The target is an RxLR effector protein from Phytophthora parasitica.

Target sequence: MFSSSVSKAASKKYLRNSDIYDKMLPDNSKYLETLAVWKTQEYSIGKVERAMKKLDRDSDEITYITNGYKAFLESGNVRLK

Starting nanobody, numbered sequentially along the chain: QVQLVESGGGVVQPGRSLRLSCAASGSTFIILNMGWYRQAPGKQRELVASIKVFGGYTNYADSVKGRFTISRDNSKNTMYLQMNSLKPEDTAVYYCYATTLQDLIRYGSDDYAYWGQGTQVTVSS

A model of the two together, with the target as the first chain:
Amino acid sequence: MFSSSVSKAASKKYLRNSDIYDKMLPDNSKYLETLAVWKTQEYSIGKVERAMKKLDRDSDEITYITNGYKAFLESGNVRLK
Amino acid sequence: QVQLVESGGGVVQPGRSLRLSCAASGSTFIILNMGWYRQAPGKQRELVASIKVFGGYTNYADSVKGRFTISRDNSKNTMYLQMNSLKPEDTAVYYCYATTLQDLIRYGSDDYAYWGQGTQVTVSS
């Protein structure tokens, strides 16, 4: 059985899309939903950070998202709305 | 735990201006949203203005659009409400509130806010 767990190119393409971050930053529901998707896909915090840096996102935005994802991963539960 | 302290309230004549401040303090929290509610005697508390810390997204009650401006000081956890062209109907106790990223993650919502003590604004002729 093959799955999406091995595709580096697919995760890089997905995460290198500013639209993801533009939608999640102003909307708490989208923020939480996106973090849950990342957890399910097993993206590392570092993978997200590198993608956002490649997009030239502000350091404050990167900190907000990586700190939130870290806290989300530490919660032990996935919450979706 | 986040502590919020409002200042800047007072008594003013119609058409004048006031500037409210709200300073946030506490240990190791990332402030997510800040804003102002107000409550006049015999009325329910209503949202006046809010700002999301990251992205700078703002929201205003229709009754204050064009007259009030919410802003943040990037070097401090301090939020301001500039209130211009004040009217008697703006008379209320103004409460600062804040939410944290940690509580958003823990509870899955931004319903869990920290509140200041309130500052009185009175607009009277």

All structures and binding outcomes here are computed predictions rather than measurements.

## Variant 1: I105F

What's the binding verdict on I105F? Unfavorable: predicted binding is weaker. In the starting design, Ile105 of the binder's CDR3 rests against the target's helical Ala71 and Phe72. With phenylalanine, the model cannot place the binder reliably. The ring may be too bulky for this spot.

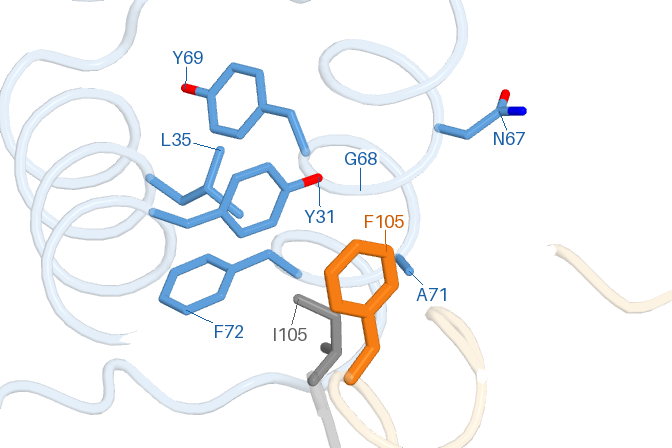
I105F overlaid on the earlier pose near target Ala71 and Phe72, with the old side chain gray, the new one orange and target residues blue. Each close-up shows one of several predicted models, with close polar atoms joined by dashes; some don't hold up in repeat predictions, and the text doesn't count them.

## Variant 2: L101F

Does the L101F variant hold onto the target as well as the starting design? No, it is predicted to hold less well. Leu101, in CDR3, nestles among target Tyr31, Tyr64 and Gly68. The variant has no dependable pose, perhaps because a rigid ring cannot fit between the tyrosines.

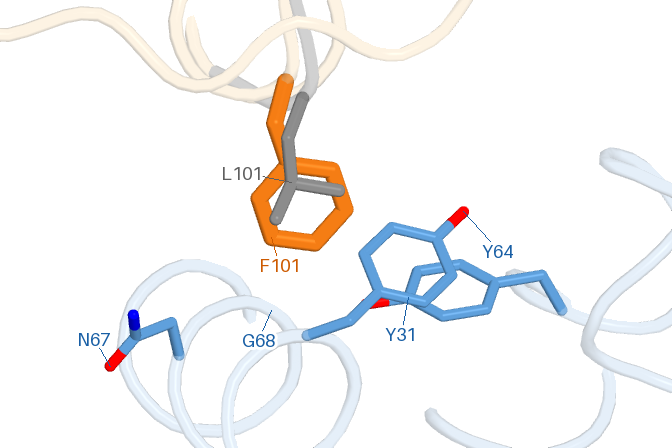
L101F overlaid on the earlier pose, with target Tyr31, Tyr64 and Gly68.

## Variant 3: L104I and G108S

Does pairing L104I with G108S help or hurt? It hurts predicted binding. In CDR3, Leu104 lies against target Asn28 and Leu32, while Gly108 only grazes target Leu32, Arg79 and Lys81. The variant's placement is uncertain, and this pair alone cannot show which replacement is responsible.

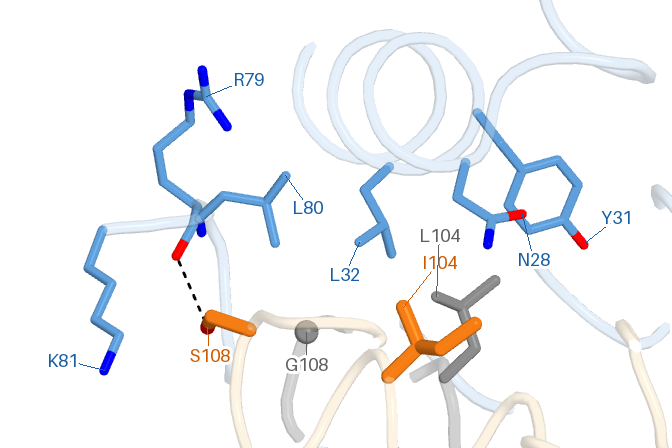
L104I and G108S near target Asn28, Leu32, Arg79 and Lys81.

## Variant 4: L104I

How does binding fare with L104I alone? It is predicted to weaken, again without a reliable pose. Isoleucine matches leucine in size but branches closer to the backbone, so the fit against target Asn28 and Leu32 probably depends on shape. This replacement could account for the previous result by itself.

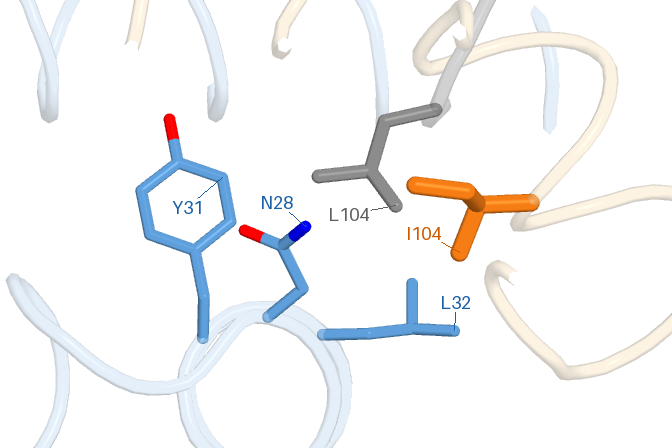
L104I beside target Asn28, Tyr31 and Leu32.

## Variant 5: G108D

Does the G108D variant keep its hold? Yes, about as well as before, by prediction. Where glycine merely brushed the target, aspartate leans on target Arg79 and forms a salt bridge with it. The cost of stripping water from the charges may cancel the benefit. The starting design remains the current lead.

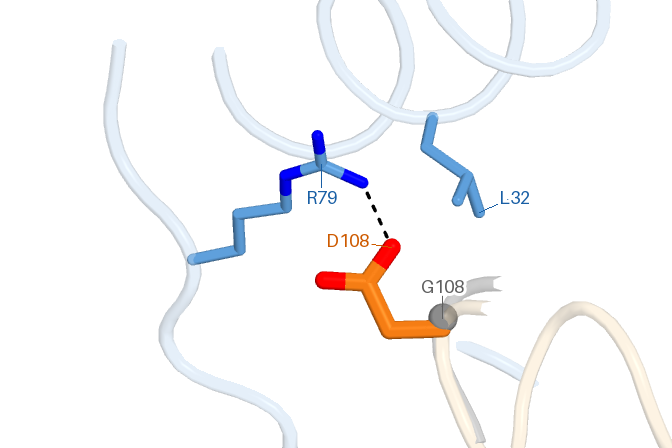
G108D with target Leu32 and Arg79.

## Variant 6: L32G and G108L

Do L32G and G108L together help or hurt? They help predicted binding greatly. In CDR1, the binder's Leu32 rested on target Tyr64, which glycine hardly reaches. In CDR3, Leu108 turns glancing contacts into packing against target Leu32, Phe72 and Asn77. Binder Asp110 also settles against target Asn28, its existing hydrogen-bond partner.

Covering hydrophobic surface with Leu108 is a plausible source of the gain, but the credit belongs to the pair. This variant becomes the current lead.

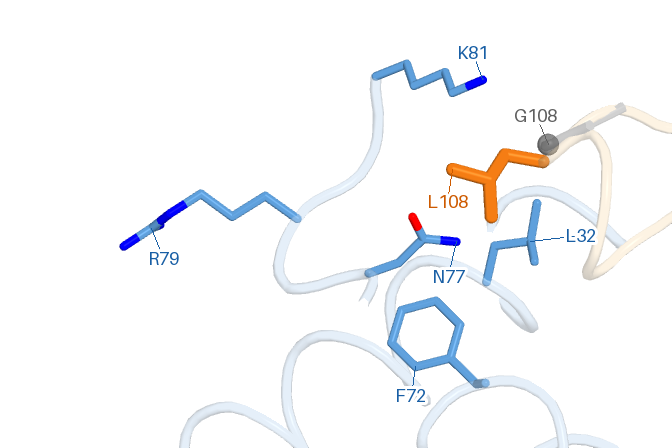
G108L with target Leu32, Phe72 and Asn77.

## Variant 7: F54I

What's the verdict on F54I? Favorable: predicted binding is stronger. Phe54, in CDR2, lay against target Asp60 and Tyr64. Isoleucine keeps both contacts and adds target Glu61, suggesting that a compact, branched side chain sits better along this helix. The current lead now carries L32G, G108L and F54I.

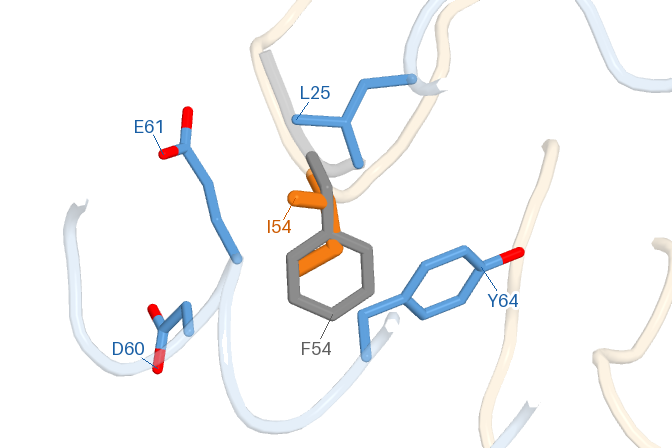
F54I beside target Asp60, Glu61 and Tyr64.

## Variant 8: I54F and L108G

Does a variant with I54F and L108G hold on as well as the current lead? No, its predicted hold is far weaker. Phe54 gives up target Glu61. Leu108 touched target Leu32, Phe72, Asn77 and Leu80, whereas glycine only skims that leucine at position 32. Binder Asp110 also loses its packing on target Asn28.

Since the exchange at position 54 had a more moderate effect alone, losing Leu108 probably contributes too.

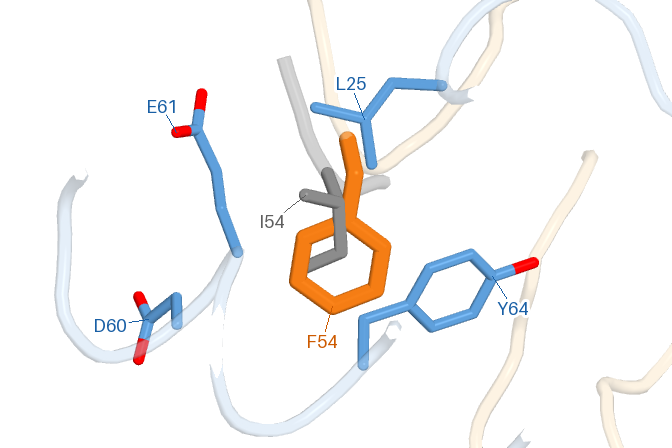
I54F beside target Asp60, Glu61 and Tyr64.

## Variant 9: I105E and D110T

Does combining I105E with D110T help or hurt? It hurts predicted binding badly. In the current lead, Ile105 covers target Gly68, Ala71 and Phe72, and Asp110 hydrogen-bonds to target Asn28. No trustworthy pose emerges for the variant. Either a charge on that nonpolar patch or a disrupted hydrogen bond could be responsible.

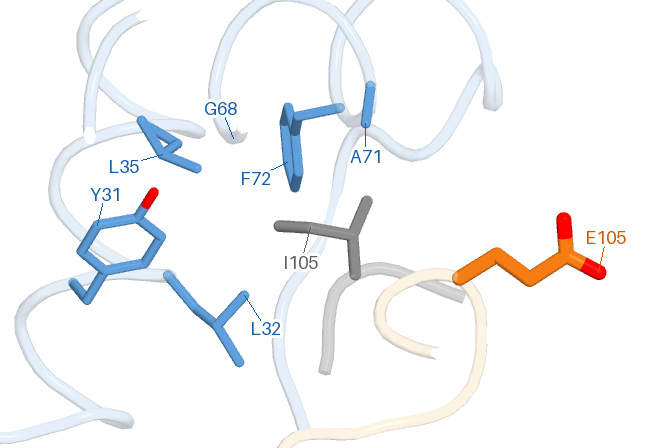
I105E overlaid on the earlier pose, with target Gly68, Ala71 and Phe72.

## Variant 10: K52R and D110N

What is the effect of K52R with D110N? Predicted binding is weaker. In CDR2, Arg52 keeps lysine's packing on target Leu25 and Pro26 and its hydrogen bond to Asn28, and adds a bond to the Leu25 backbone. Asn110, however, loses aspartate's hydrogen bond and scarcely meets target Asn28. That loss may outweigh the gain, though neither replacement is tested alone.

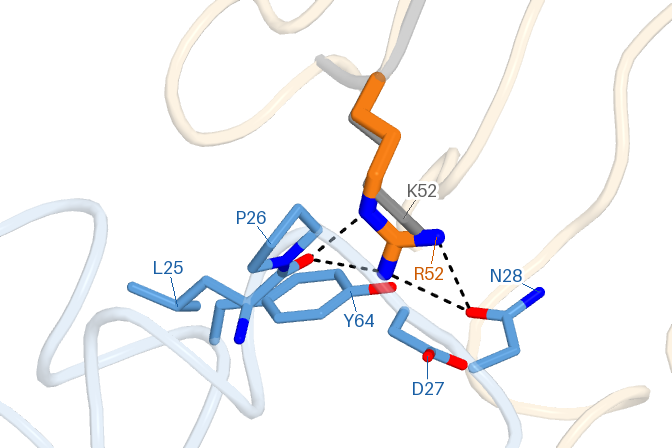
K52R with target Leu25, Pro26 and Asn28.

## Variant 11: G32L and Q102E

Is the hold maintained with G32L and Q102E? No, it is predicted to be much weaker. The binder's restored Leu32 meets target Tyr64 again, but three contacts disappear: binder Ile30 with target Tyr64, Leu101 with Asn67, and Ile105 with Gly68. Position 102, in CDR3, has no lasting contact before or after.

Leucine may prop the surfaces apart where glycine lets them settle, although the new charge at 102 could also matter.

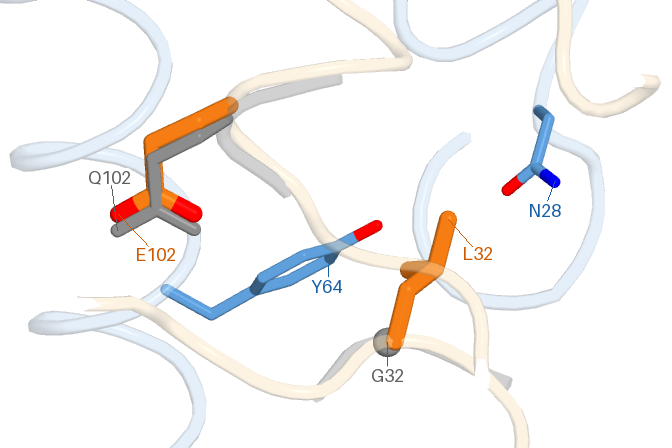
G32L and Q102E, with target Asn28 and Tyr64.

## Variant 12: D110R

Does D110R help or hurt? It hurts, with a large drop in predicted binding. Aspartate both touches and hydrogen-bonds to target Asn28, while arginine finds no stable partner on the target. Together with the threonine and asparagine variants, this suggests that the site suits a short, negatively charged hydrogen-bond acceptor.

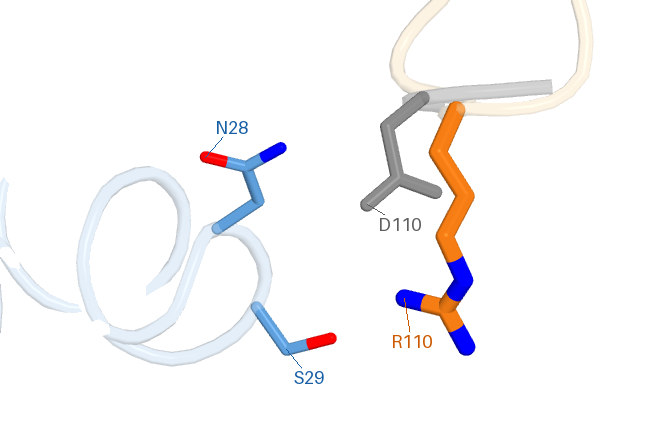
D110R near target Asn28 and Ser29.

## Variant 13: T99V

What's the binding verdict on T99V? Favorable: the prediction is stronger binding. Neither side chain at this CDR3 position makes steady contact with the target, so contacts do not explain the gain. Trading a hydroxyl for a methyl group might help support the loop. T99V joins the current lead.

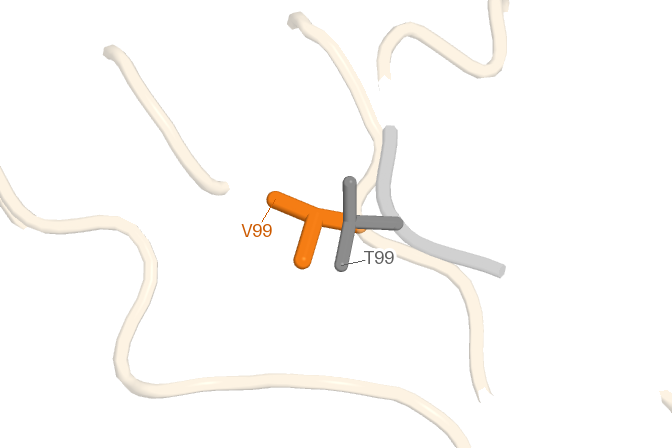
T99V, with no target residue close enough to be drawn.

## Variant 14: L104Y

Does the L104Y variant hold on as well as the current lead? No, far less well in the prediction. Leu104 fits against target Asn28, Tyr31 and Leu32, and tyrosine keeps only Asn28 and Leu32.

Other contacts shift too. Binder Ile54 gains target Leu25 and Ile105 gains Tyr31, but binder Ile30 leaves Tyr64, Tyr57 leaves Leu25, and Asn33 loses its hydrogen bond to Asn28. As with isoleucine, a mismatch in shape seems likely.

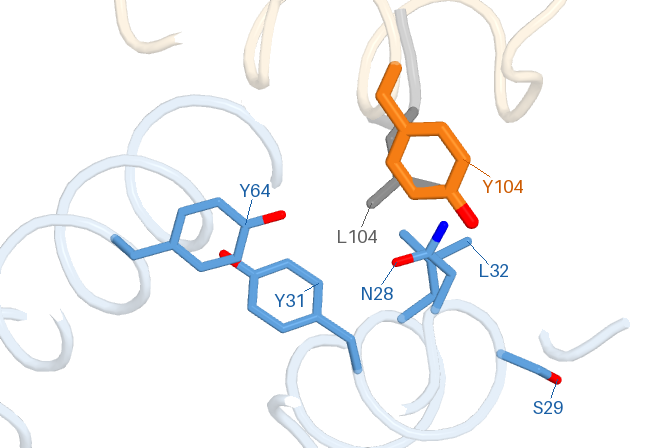
L104Y with target Asn28, Tyr31 and Leu32.

## Variant 15: I105M

Does I105M help or hurt? It hurts predicted binding severely. Isoleucine's seat on target Gly68, Ala71 and Phe72 gives way to an uncertain pose. Methionine is also hydrophobic, but longer and more flexible, so greasiness alone appears insufficient here.

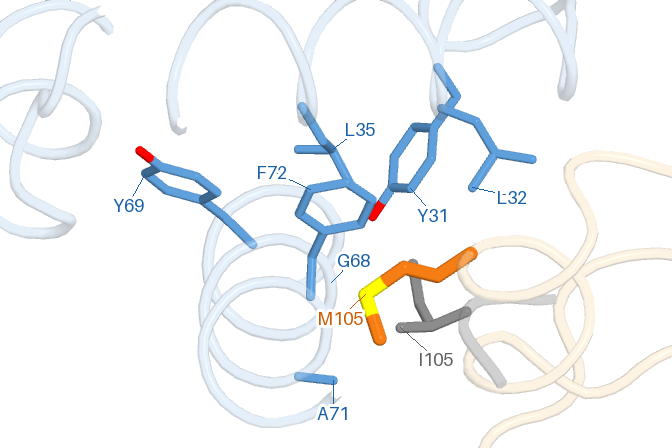
I105M overlaid on the earlier pose, with target Gly68, Ala71 and Phe72.

## Variant 16: I105T

Where does I105T leave binding? Much weaker, by prediction, and again the model cannot settle on a pose. Threonine branches like isoleucine but is smaller and polar. Taken with phenylalanine, glutamate and methionine, it suggests that the patch at target Gly68, Ala71 and Phe72 needs isoleucine's combination of size, shape and hydrophobicity.

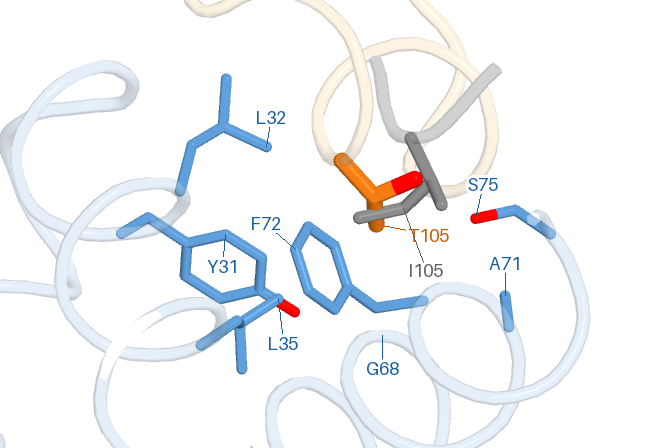
I105T overlaid on the earlier pose, with target Gly68, Ala71 and Phe72.

## What the target wants

The best design overall is variant 13, carrying L32G, F54I, T99V and G108L. Its interface is modelled with confidence, and its predicted binding is far stronger than the starting design's.

Final sequence: QVQLVESGGGVVQPGRSLRLSCAASGSTFIIGNMGWYRQAPGKQRELVASIKVIGGYTNYADSVKGRFTISRDNSKNTMYLQMNSLKPEDTAVYYCYAVTLQDLIRYLSDDYAYWGQGTQVTVSS

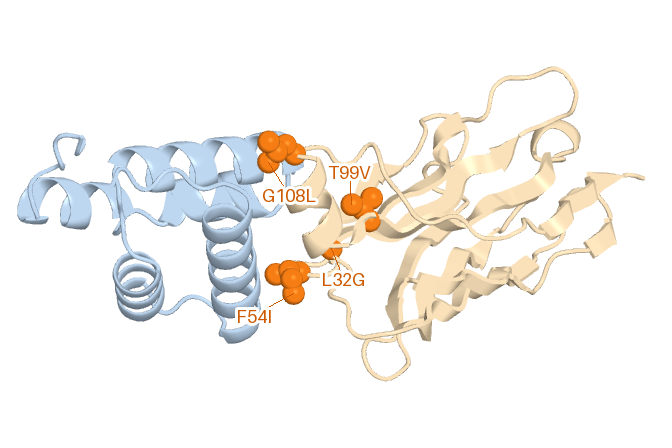
The final complex, with the target pale blue, the binder pale orange and the side chains that differ from the start as orange spheres.

The predictions favor closely fitting aliphatic side chains on the target's helices. In CDR3, Leu101 sits among target Tyr31, Tyr64, Asn67 and Gly68, Leu104 against Asn28, Tyr31 and Leu32, and Ile105 on Gly68, Ala71 and Phe72. Leu108 extends this surface over target Leu32 and Phe72. In CDR2, isoleucine is preferred to phenylalanine at position 54, beside target Asp60, Glu61 and Tyr64.

The polar anchor is target Asn28, which hydrogen-bonds with binder Asn33, Lys52 and Asp110. Binder Ile30 and Tyr57 add packing on target Tyr64 and Asn67 and on Leu25 and Pro26, respectively, though neither is varied. The predictions also favor valine at binder position 99 and, on evidence from paired replacements only, glycine at 32.

They argue against aromatic rings at binder positions 101, 104 and 105, against even the conservative replacements tried at 104 and 105, and against giving up Asp110. A salt bridge from position 108 to target Arg79 brings no predicted gain.